# Fitting an antibody around a target tyrosine

A tyrosine on one of the target's helices sits at the centre of this site, with loops from both antibody chains gathered around it. The target is a DUF4286 domain-containing protein from Methylomonas, or possibly one domain of it.

Target sequence: MKPLEPKIYILKVFFKQSDFLQVKRLCSDLGIMPENTNEIGEDDWGHRGYLELWFQEVTDKSITLHIQKQRNKTAKKYMENLQQFFDDLYSLEYVEYLVYLD

Starting antibody Fv: VH: EVQLLESGGGLVQPGGSLRLSCAASGFTVSSYYMSWVRQAPGKGLEWVSAIKPGSSSTYYADSVKGRFTISRDNSKNTLYLQMNSLRAEDTAVYYCAKGKGSRGTLGFWGQGTLVTVSS VL: DIQMTQSPSSLSASVGDRVTITCRASQSIFFFLNWYQQKPGKAPKLLIYAAEKLESGVPSRFSGSGSGTDFTLTISSLQPEDFATYYCQQDLQFILTFGQGTKVEIK

Computed backbone of the complex, before any changes:
Amino acid sequence: MKPLEPKIYILKVFFKQSDFLQVKRLCSDLGIMPENTNEIGEDDWGHRGYLELWFQEVTDKSITLHIQKQRNKTAKKYMENLQQFFDDLYSLEYVEYLVYLD
Amino acid sequence: EVQLLESGGGLVQPGGSLRLSCAASGFTVSSYYMSWVRQAPGKGLEWVSAIKPGSSSTYYADSVKGRFTISRDNSKNTLYLQMNSLRAEDTAVYYCAKGKGSRGTLGFWGQGTLVTVSS
Amino acid sequence: DIQMTQSPSSLSASVGDRVTITCRASQSIFFFLNWYQQKPGKAPKLLIYAAEKLESGVPSRFSGSGSGTDFTLTISSLQPEDFATYYCQQDLQFILTFGQGTKVEIK
């Protein structure tokens, strides 16, 4: 009944195997358009649909995602984009588990 | 139309083995999060195991890890649960459940199959 | 593991009552919270997913709210067919956990 409110979501994604190209692989597989395409790593960001994503705490086995609504986009479309993004993320075979961070 | 038909339950002695089957129709098993959930008589729901879509990644509750193995046969569109070293506390109705997608939002459930572990 | 704690464990109510069931997660789970209804001898049925979304075919008297650690299932006007056991469940992880259940009985 009450609509979900847009907010920043911070989650840590753990991978099955170590990989130095985790951000680049993740962006490619999830259709994220990164700002910097050379050596994508910590503090880089990207866009997908109504989502802005920041890549933090990048290690060889994990990455922290900060996800928020793009400016001037509707909360409804943001939530639809966000749910589809999580569905796609959870479908990646190299993703082992996820942890919510506040 | 989605259908899940569990089979293979029955009476087994402690230490024994059973293989549960879940024949699926109306969707492709390998495209969804698939799970086994059990319920002991008069008790609540207990998640047992799951397999991710498109991969061989499997997940288990601590209570069954090392004893149970989830698998699927894509040519038969069937999910399995191999249960070894069965114990009395494994007695339950075992449900096969289909995720709505790649997460454990269990949108469709079979009717369950009873496993009784008793001497 | 993420533990899910429901309150109350059981309640008695009359047809037409507003019923509220709460669920608390041991750590924040965003909106990855589902509600199920189970009647005796039947498989569970998904009611609410993503904390507040109604599954297709579920009556609008059912609603879900909350995010983070505290979640609520509300039945705005209890009907005879709503006497059942209700479970919350997190799906933030691939390893799932259910609450212990809340039995709703006739007063």

All structures and effects here are computed, by comparing predicted interfaces, and none is measured. Residues marked HC (heavy chain) or LC (light chain) are the binder's, and unmarked ones are the target's. Numbering is sequential along each chain.

The central tyrosine is Tyr90. Its helix also carries Phe86 and Asp87, and nearby strands supply Tyr9, Glu96 and Tyr100. Each mutant is compared with its parent, the best design so far.

## Arginine in place of HC Tyr59, tyrosine in place of LC Phe32, methionine in place of LC Phe94

Q: Do these replacements leave predicted binding unchanged?

A: No, it drops sharply, and the mutant has no reliable pose. In the parent, LC Phe32 rests against Phe86 and Tyr90, LC Phe94 meets Tyr90 and Glu96, and HC Tyr59 grazes Val95 and Glu96. Altering two rings around Tyr90 may be the cost.

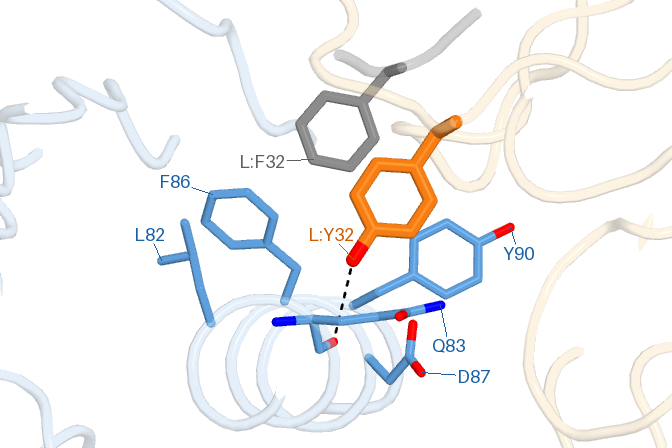
Tyrosine in place of LC Phe32 near Phe86 and Tyr90, with the old side chain gray, the new one orange and target residues blue. Each close-up shows one of several predicted models, with close polar atoms joined by dashes; the text follows the consensus of the predictions, so the two can differ.

## Tryptophan in place of LC Phe30, tyrosine in place of LC Gln93

Q: How would you rate this pair for predicted binding?

A: Very harmful, most likely, with no dependable pose. LC Phe30 lies among Tyr9, Phe86 and Tyr100, while LC Gln93 hydrogen-bonds to the Leu98 backbone. Larger side chains could crowd either spot.

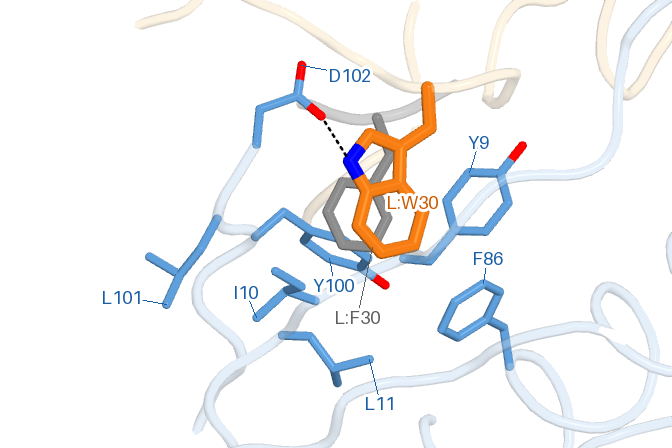
Tryptophan in place of LC Phe30, near Tyr9, Phe86 and Tyr100.

## Glutamine in place of HC Pro53, arginine in place of HC Gly54

Q: Is this mutant predicted to bind worse?

A: No, better, and it becomes the parent. HC Gln53 lies against Ser91, which proline only grazed, and HC Arg54 brushes Glu93, where glycine had no steady contact. The hydrogen bond to Lys16 passes from HC Ser57 to HC Ser56, and HC Lys52 loses its bond to Val95. This suggests that CDR-H2 resettles, though neither replacement can be credited alone.

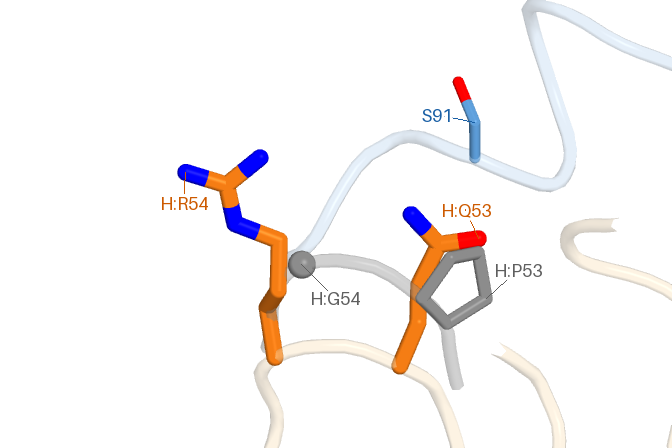
Glutamine in place of HC Pro53 and arginine in place of HC Gly54, with Ser91.

## Valine in place of each of HC Lys52, LC Phe31 and LC Leu92

Q: Should this mutant be considered a predicted downgrade?

A: Yes, a large one, with no trustworthy pose. Valine cannot reproduce the hydrogen bonds from HC Lys52 to the Tyr90 and Leu92 backbone. It is also probably too short to cover Leu4, Met79, Leu82, Gln83 and Phe86 as LC Phe31 does. LC Leu92 bonds to Tyr90 through its backbone, which valine could in principle still do.

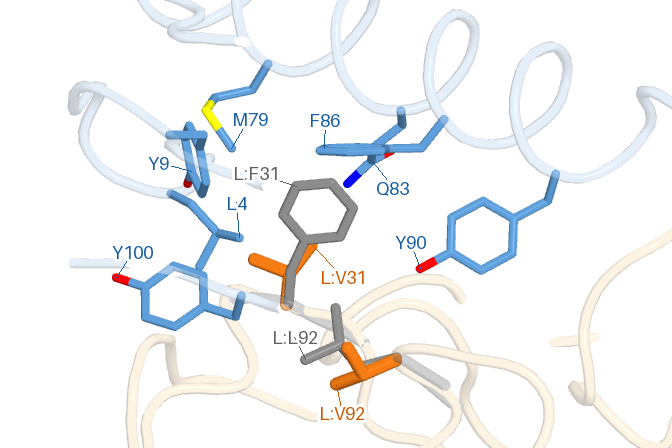
Valine in place of LC Phe31 and LC Leu92, laid onto the parent's pose near Met79, Phe86 and Tyr90.

## Asparagine in place of HC Arg54, arginine in place of LC Phe31, tyrosine in place of LC Glu52

Q: Should I expect a boost in binding?

A: No, expect a steep decline, and no convincing pose. HC Arg54 only brushes Glu93, and LC Glu52 touches Met1. The likelier problem is putting a charge on the largely hydrophobic patch that LC Phe31 covers.

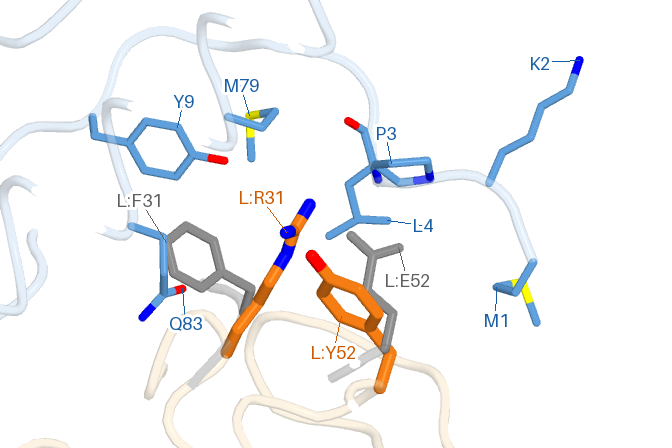
Arginine in place of LC Phe31 and tyrosine in place of LC Glu52, near Met1, Leu4, Met79 and Gln83.

## Aspartate in place of HC Ser57, isoleucine in place of LC Asp91

Q: Does predicted binding stay the same?

A: No, it falls a long way, and the pose is uncertain. HC Ser57 only skims Lys16 and Glu96, and LC Asp91 skims Tyr90, so lost contacts explain little. Aspartate might repel Glu96, or isoleucine might disturb CDR-L3.

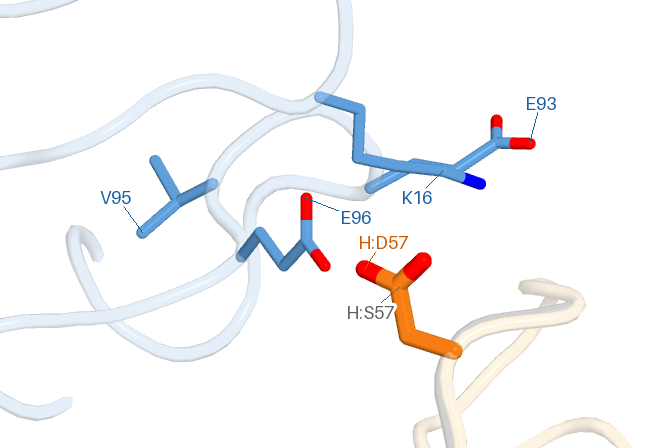
Aspartate in place of HC Ser57, laid onto the parent's pose near Lys16, Glu93 and Glu96.

## Phenylalanine in place of HC Tyr59, tryptophan in place of LC Phe31, valine in place of LC Phe32

Q: How do these replacements rate for predicted binding?

A: Strongly harmful, most likely, with no credible pose. HC position 59 loses the hydroxyl that can bond to the Glu96 backbone, and LC position 32 loses its ring against Phe86 and Tyr90. Tryptophan keeps LC position 31 aromatic but may be too bulky.

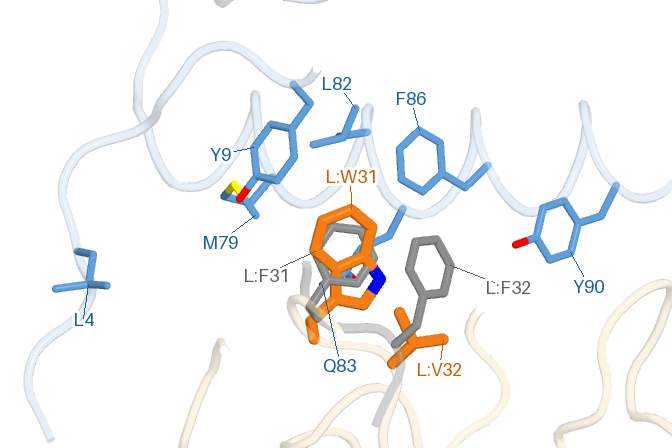
Tryptophan in place of LC Phe31 and valine in place of LC Phe32, near Met79, Phe86 and Tyr90.

## Arginine in place of HC Ser102, asparagine in place of LC Ser28, arginine in place of LC Gln93

Q: Is this mutant expected to bind worse?

A: Yes, far worse, and it cannot be placed reliably. HC Ser102 nestles against Tyr90 and Ser91 and bonds to the Asp87 backbone, probably leaving little room for arginine. LC Ser28 touches Tyr100, while LC Gln93 only grazes Tyr97 and Leu98 in this parent.

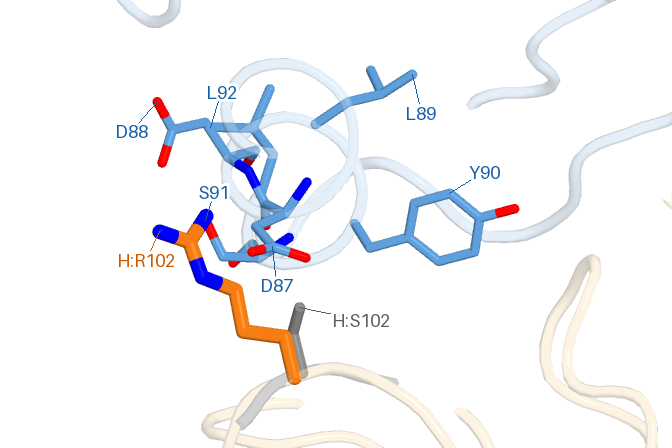
Arginine in place of HC Ser102, laid onto the parent's pose near Asp87, Tyr90 and Ser91.

## Tryptophan in place of HC Arg103, serine in place of LC Asp91

Q: Is this a predicted downgrade from the parent?

A: Yes, a plain downgrade. Tryptophan spreads over Gln83, Phe86, Asp87 and Tyr90 but gives up arginine's salt bridge to Asp87. LC Ser91 grazes Tyr90, as aspartate did. The charge pair may be worth more than the wider contact, although the serine could also contribute.

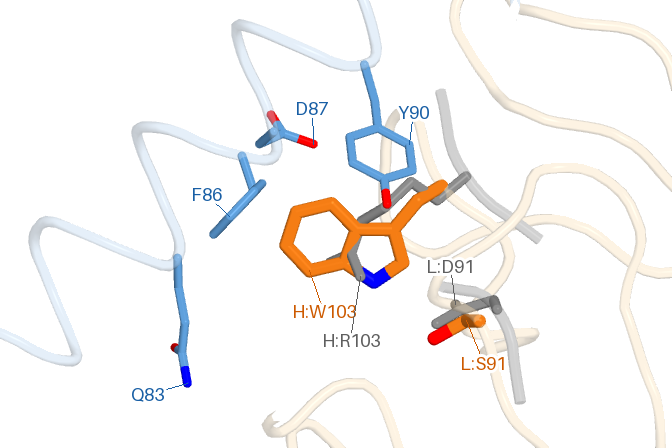
Tryptophan in place of HC Arg103 and serine in place of LC Asp91, with Gln83, Phe86, Asp87 and Tyr90.

## Isoleucine in place of both HC Thr105 and LC Leu92

Q: Should I expect this pair to boost binding?

A: Yes, a boost is likely, and this mutant becomes the parent. LC Ile92 keeps the backbone bond to Tyr90 and adds contact with Tyr100, whose ring suits a hydrophobic neighbour. LC Gln93 regains its bond to Leu98, while LC Ser28 leaves Tyr100 and LC Phe30 leaves Phe86. HC position 105 has no steady contact before or after, though an indirect effect is possible.

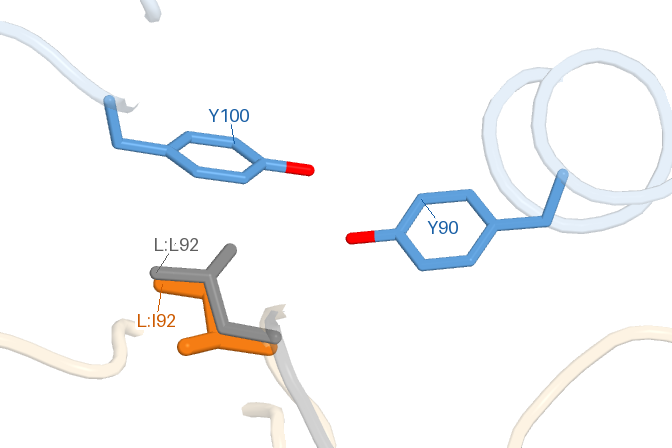
Isoleucine in place of LC Leu92, with Tyr90 and Tyr100.

## Histidine in place of HC Arg54, tyrosine in place of HC Arg103, leucine in place of LC Ile92

Q: Is predicted binding unchanged?

A: No, it goes down greatly, and no clear pose emerges. As with tryptophan, a ring at HC position 103 cannot form the Asp87 salt bridge. Restoring leucine also risks the Tyr100 contact, while HC Arg54 has only light contact with Ser91 and Glu93 to lose.

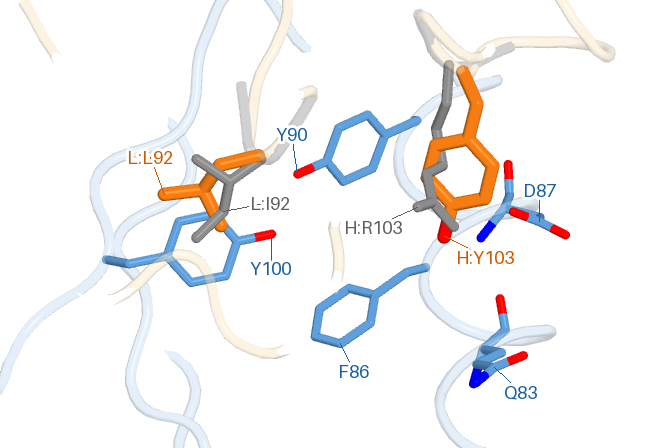
Tyrosine in place of HC Arg103 and leucine in place of LC Ile92, laid onto the parent's pose near Asp87, Tyr90 and Tyr100.

## Proline in place of HC Gln53, leucine in place of both LC Ile92 and LC Gln93

Q: What rating does this set earn for predicted binding?

A: Very harmful, most likely, with no settled pose. Two replacements restore starting residues, putting contacts with Ser91 and Tyr100 at risk. The starting design holds a pose with both, so suspicion also falls on LC Leu93, whose side chain cannot hydrogen-bond to the Leu98 backbone.

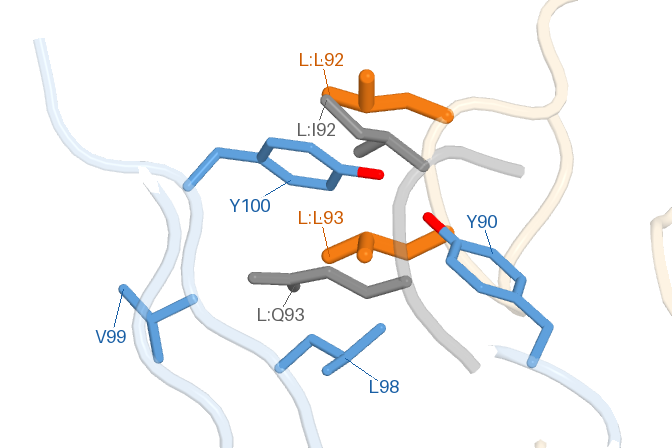
Leucine in place of LC Gln93 and LC Ile92, near Tyr90, Leu98 and Tyr100.

## Leucine in place of HC Ser56, threonine in place of LC Ile92

Q: Is this mutant going to bind worse, by prediction?

A: Yes, much worse. HC Leu56 loses serine's hydrogen bond to Lys16 and finds no steady contact. LC Thr92 still touches Tyr100 but loses the backbone bond to Tyr90. Bonds from HC Ser57 to Glu96 and LC Lys53 to Gln83 also go, suggesting a loosening across both chains.

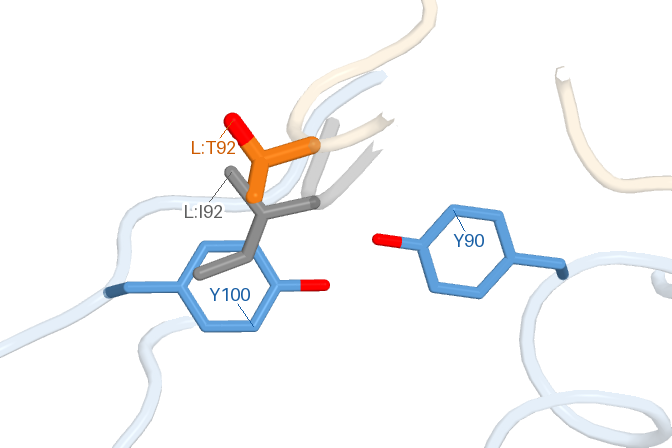
Threonine in place of LC Ile92, with Tyr90 and Tyr100.

## Isoleucine in place of both HC Lys52 and LC Phe30

Q: Should this count as a predicted downgrade?

A: Yes, a severe one, without a reliable pose. Like valine, isoleucine lacks the amino group with which HC Lys52 bonds to the Tyr90 and Leu92 backbone. It also removes the flat ring that LC Phe30 sets against Tyr9 and Tyr100. Either loss could be responsible.

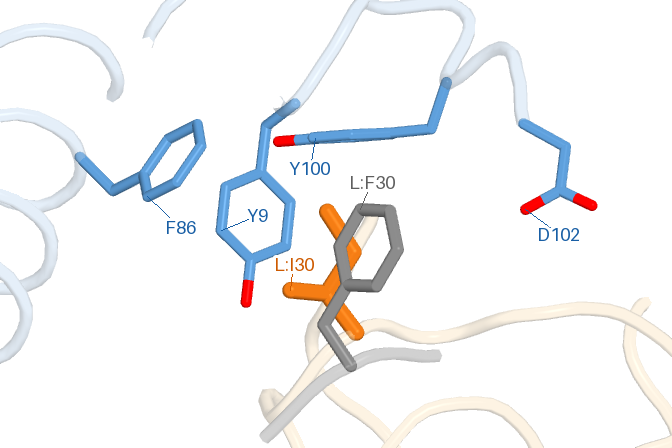
Isoleucine in place of LC Phe30, near Tyr9, Phe86 and Tyr100.

## Tyrosine in place of HC Ser57, leucine in place of LC Phe94

Q: Should I expect stronger binding?

A: No, expect a large decline. HC Tyr57 trades serine's bond to Glu96 for one to Asp19 and lies along Lys16, Tyr94, Val95 and Glu96. However, LC Leu94 keeps only Tyr90, where phenylalanine also reached Glu96 and Tyr97. LC Phe32 leaves Tyr90 and LC Phe31 leaves Tyr9. New contacts at the edge apparently cannot repay losses at the centre.

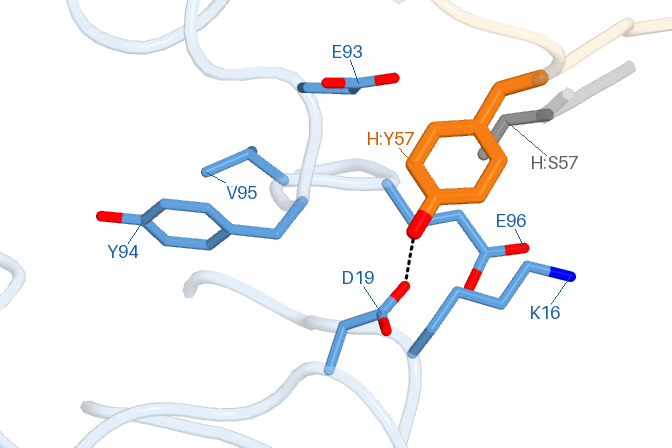
Tyrosine in place of HC Ser57, with Lys16, Asp19, Tyr94, Val95 and Glu96.

## Phenylalanine in place of HC Val29, alanine in place of HC Ser102, isoleucine in place of LC Ser28

Q: Do these replacements leave predicted binding where it was?

A: No, it goes up, making this the parent. HC Ala102 stays against Tyr90 and Ser91 without serine's bond to Asp87, so small size may matter more than the hydroxyl. LC Ile28 just reaches Asp102, and HC position 29 still has no steady contact. HC Lys52 and HC Gln53 gain bonds to the backbone of Val95 and Ser91 respectively, while HC Ser56 and HC Ser57 lose side-chain bonds to Lys16 and Glu96. No single replacement clearly explains the gain.

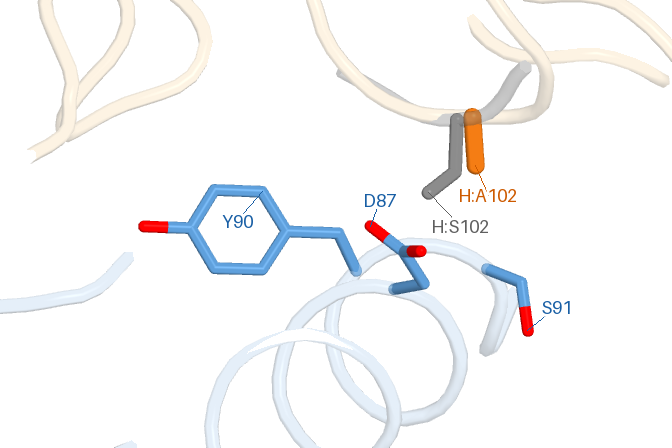
Alanine in place of HC Ser102, with Asp87, Tyr90 and Ser91.

## Glutamine in place of LC Phe32, glycine in place of LC Asp91

Q: How should this pair be rated for predicted binding?

A: Highly harmful, most likely, with no dependable pose. LC Phe32 now touches Phe86, Tyr90 and Tyr100, an aromatic cluster that polar glutamine probably fills poorly. LC Asp91 only grazes Tyr90, but glycine might loosen its loop.

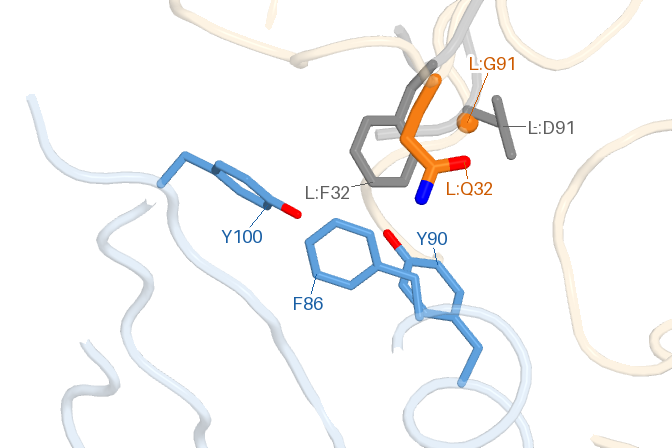
Glutamine in place of LC Phe32 and glycine in place of LC Asp91, with Phe86, Tyr90 and Tyr100.

## What the target wants

The best design carries HC Phe29, HC Gln53, HC Arg54, HC Ala102, HC Ile105, LC Ile28 and LC Ile92. It is predicted to bind far better than the start, with moderate confidence in the modelled interface.

Final sequence: VH: EVQLLESGGGLVQPGGSLRLSCAASGFTFSSYYMSWVRQAPGKGLEWVSAIKQRSSSTYYADSVKGRFTISRDNSKNTLYLQMNSLRAEDTAVYYCAKGKGARGILGFWGQGTLVTVSS VL: DIQMTQSPSSLSASVGDRVTITCRASQIIFFFLNWYQQKPGKAPKLLIYAAEKLESGVPSRFSGSGSGTDFTLTISSLQPEDFATYYCQQDIQFILTFGQGTKVEIK

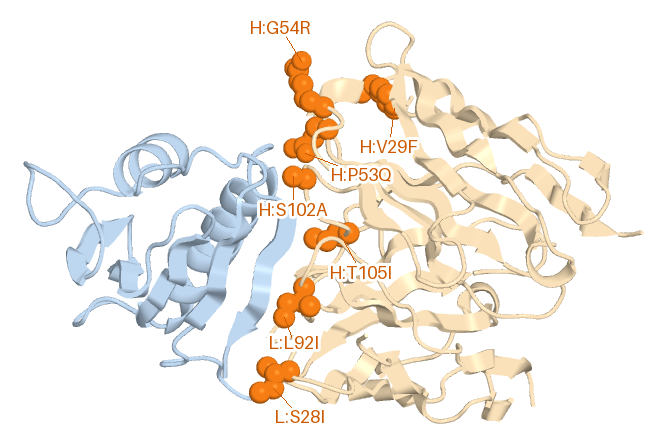
The final complex, with the target pale blue, the binder pale orange and side chains that differ from the start as orange spheres.

Every mutant combines replacements, so preferences at single positions are inferences. The predictions favor phenylalanine at LC positions 30, 31, 32 and 94, covering Tyr9, Met79, Phe86, Tyr90 and Tyr100. They also favor LC Ile92, which bonds to Tyr90 through its backbone and touches Tyr100.

Around this core, they favor polar partners: HC Arg103 for Asp87, HC Lys52 for the backbone of Tyr90, Leu92 and Val95, HC Tyr59 for the Glu96 backbone, and LC Gln93 for the Leu98 backbone. HC Gln53, HC Arg54 and HC Ser56 suit the stretch from Ser91 to Glu93, and HC position 102 does best small.

They argue against resizing the four phenylalanines or making them polar, replacing HC Lys52 or HC Arg103 with uncharged side chains, and adding bulk at HC positions 56, 57 or 102. LC Asp91 also seems best kept, despite its slight contact.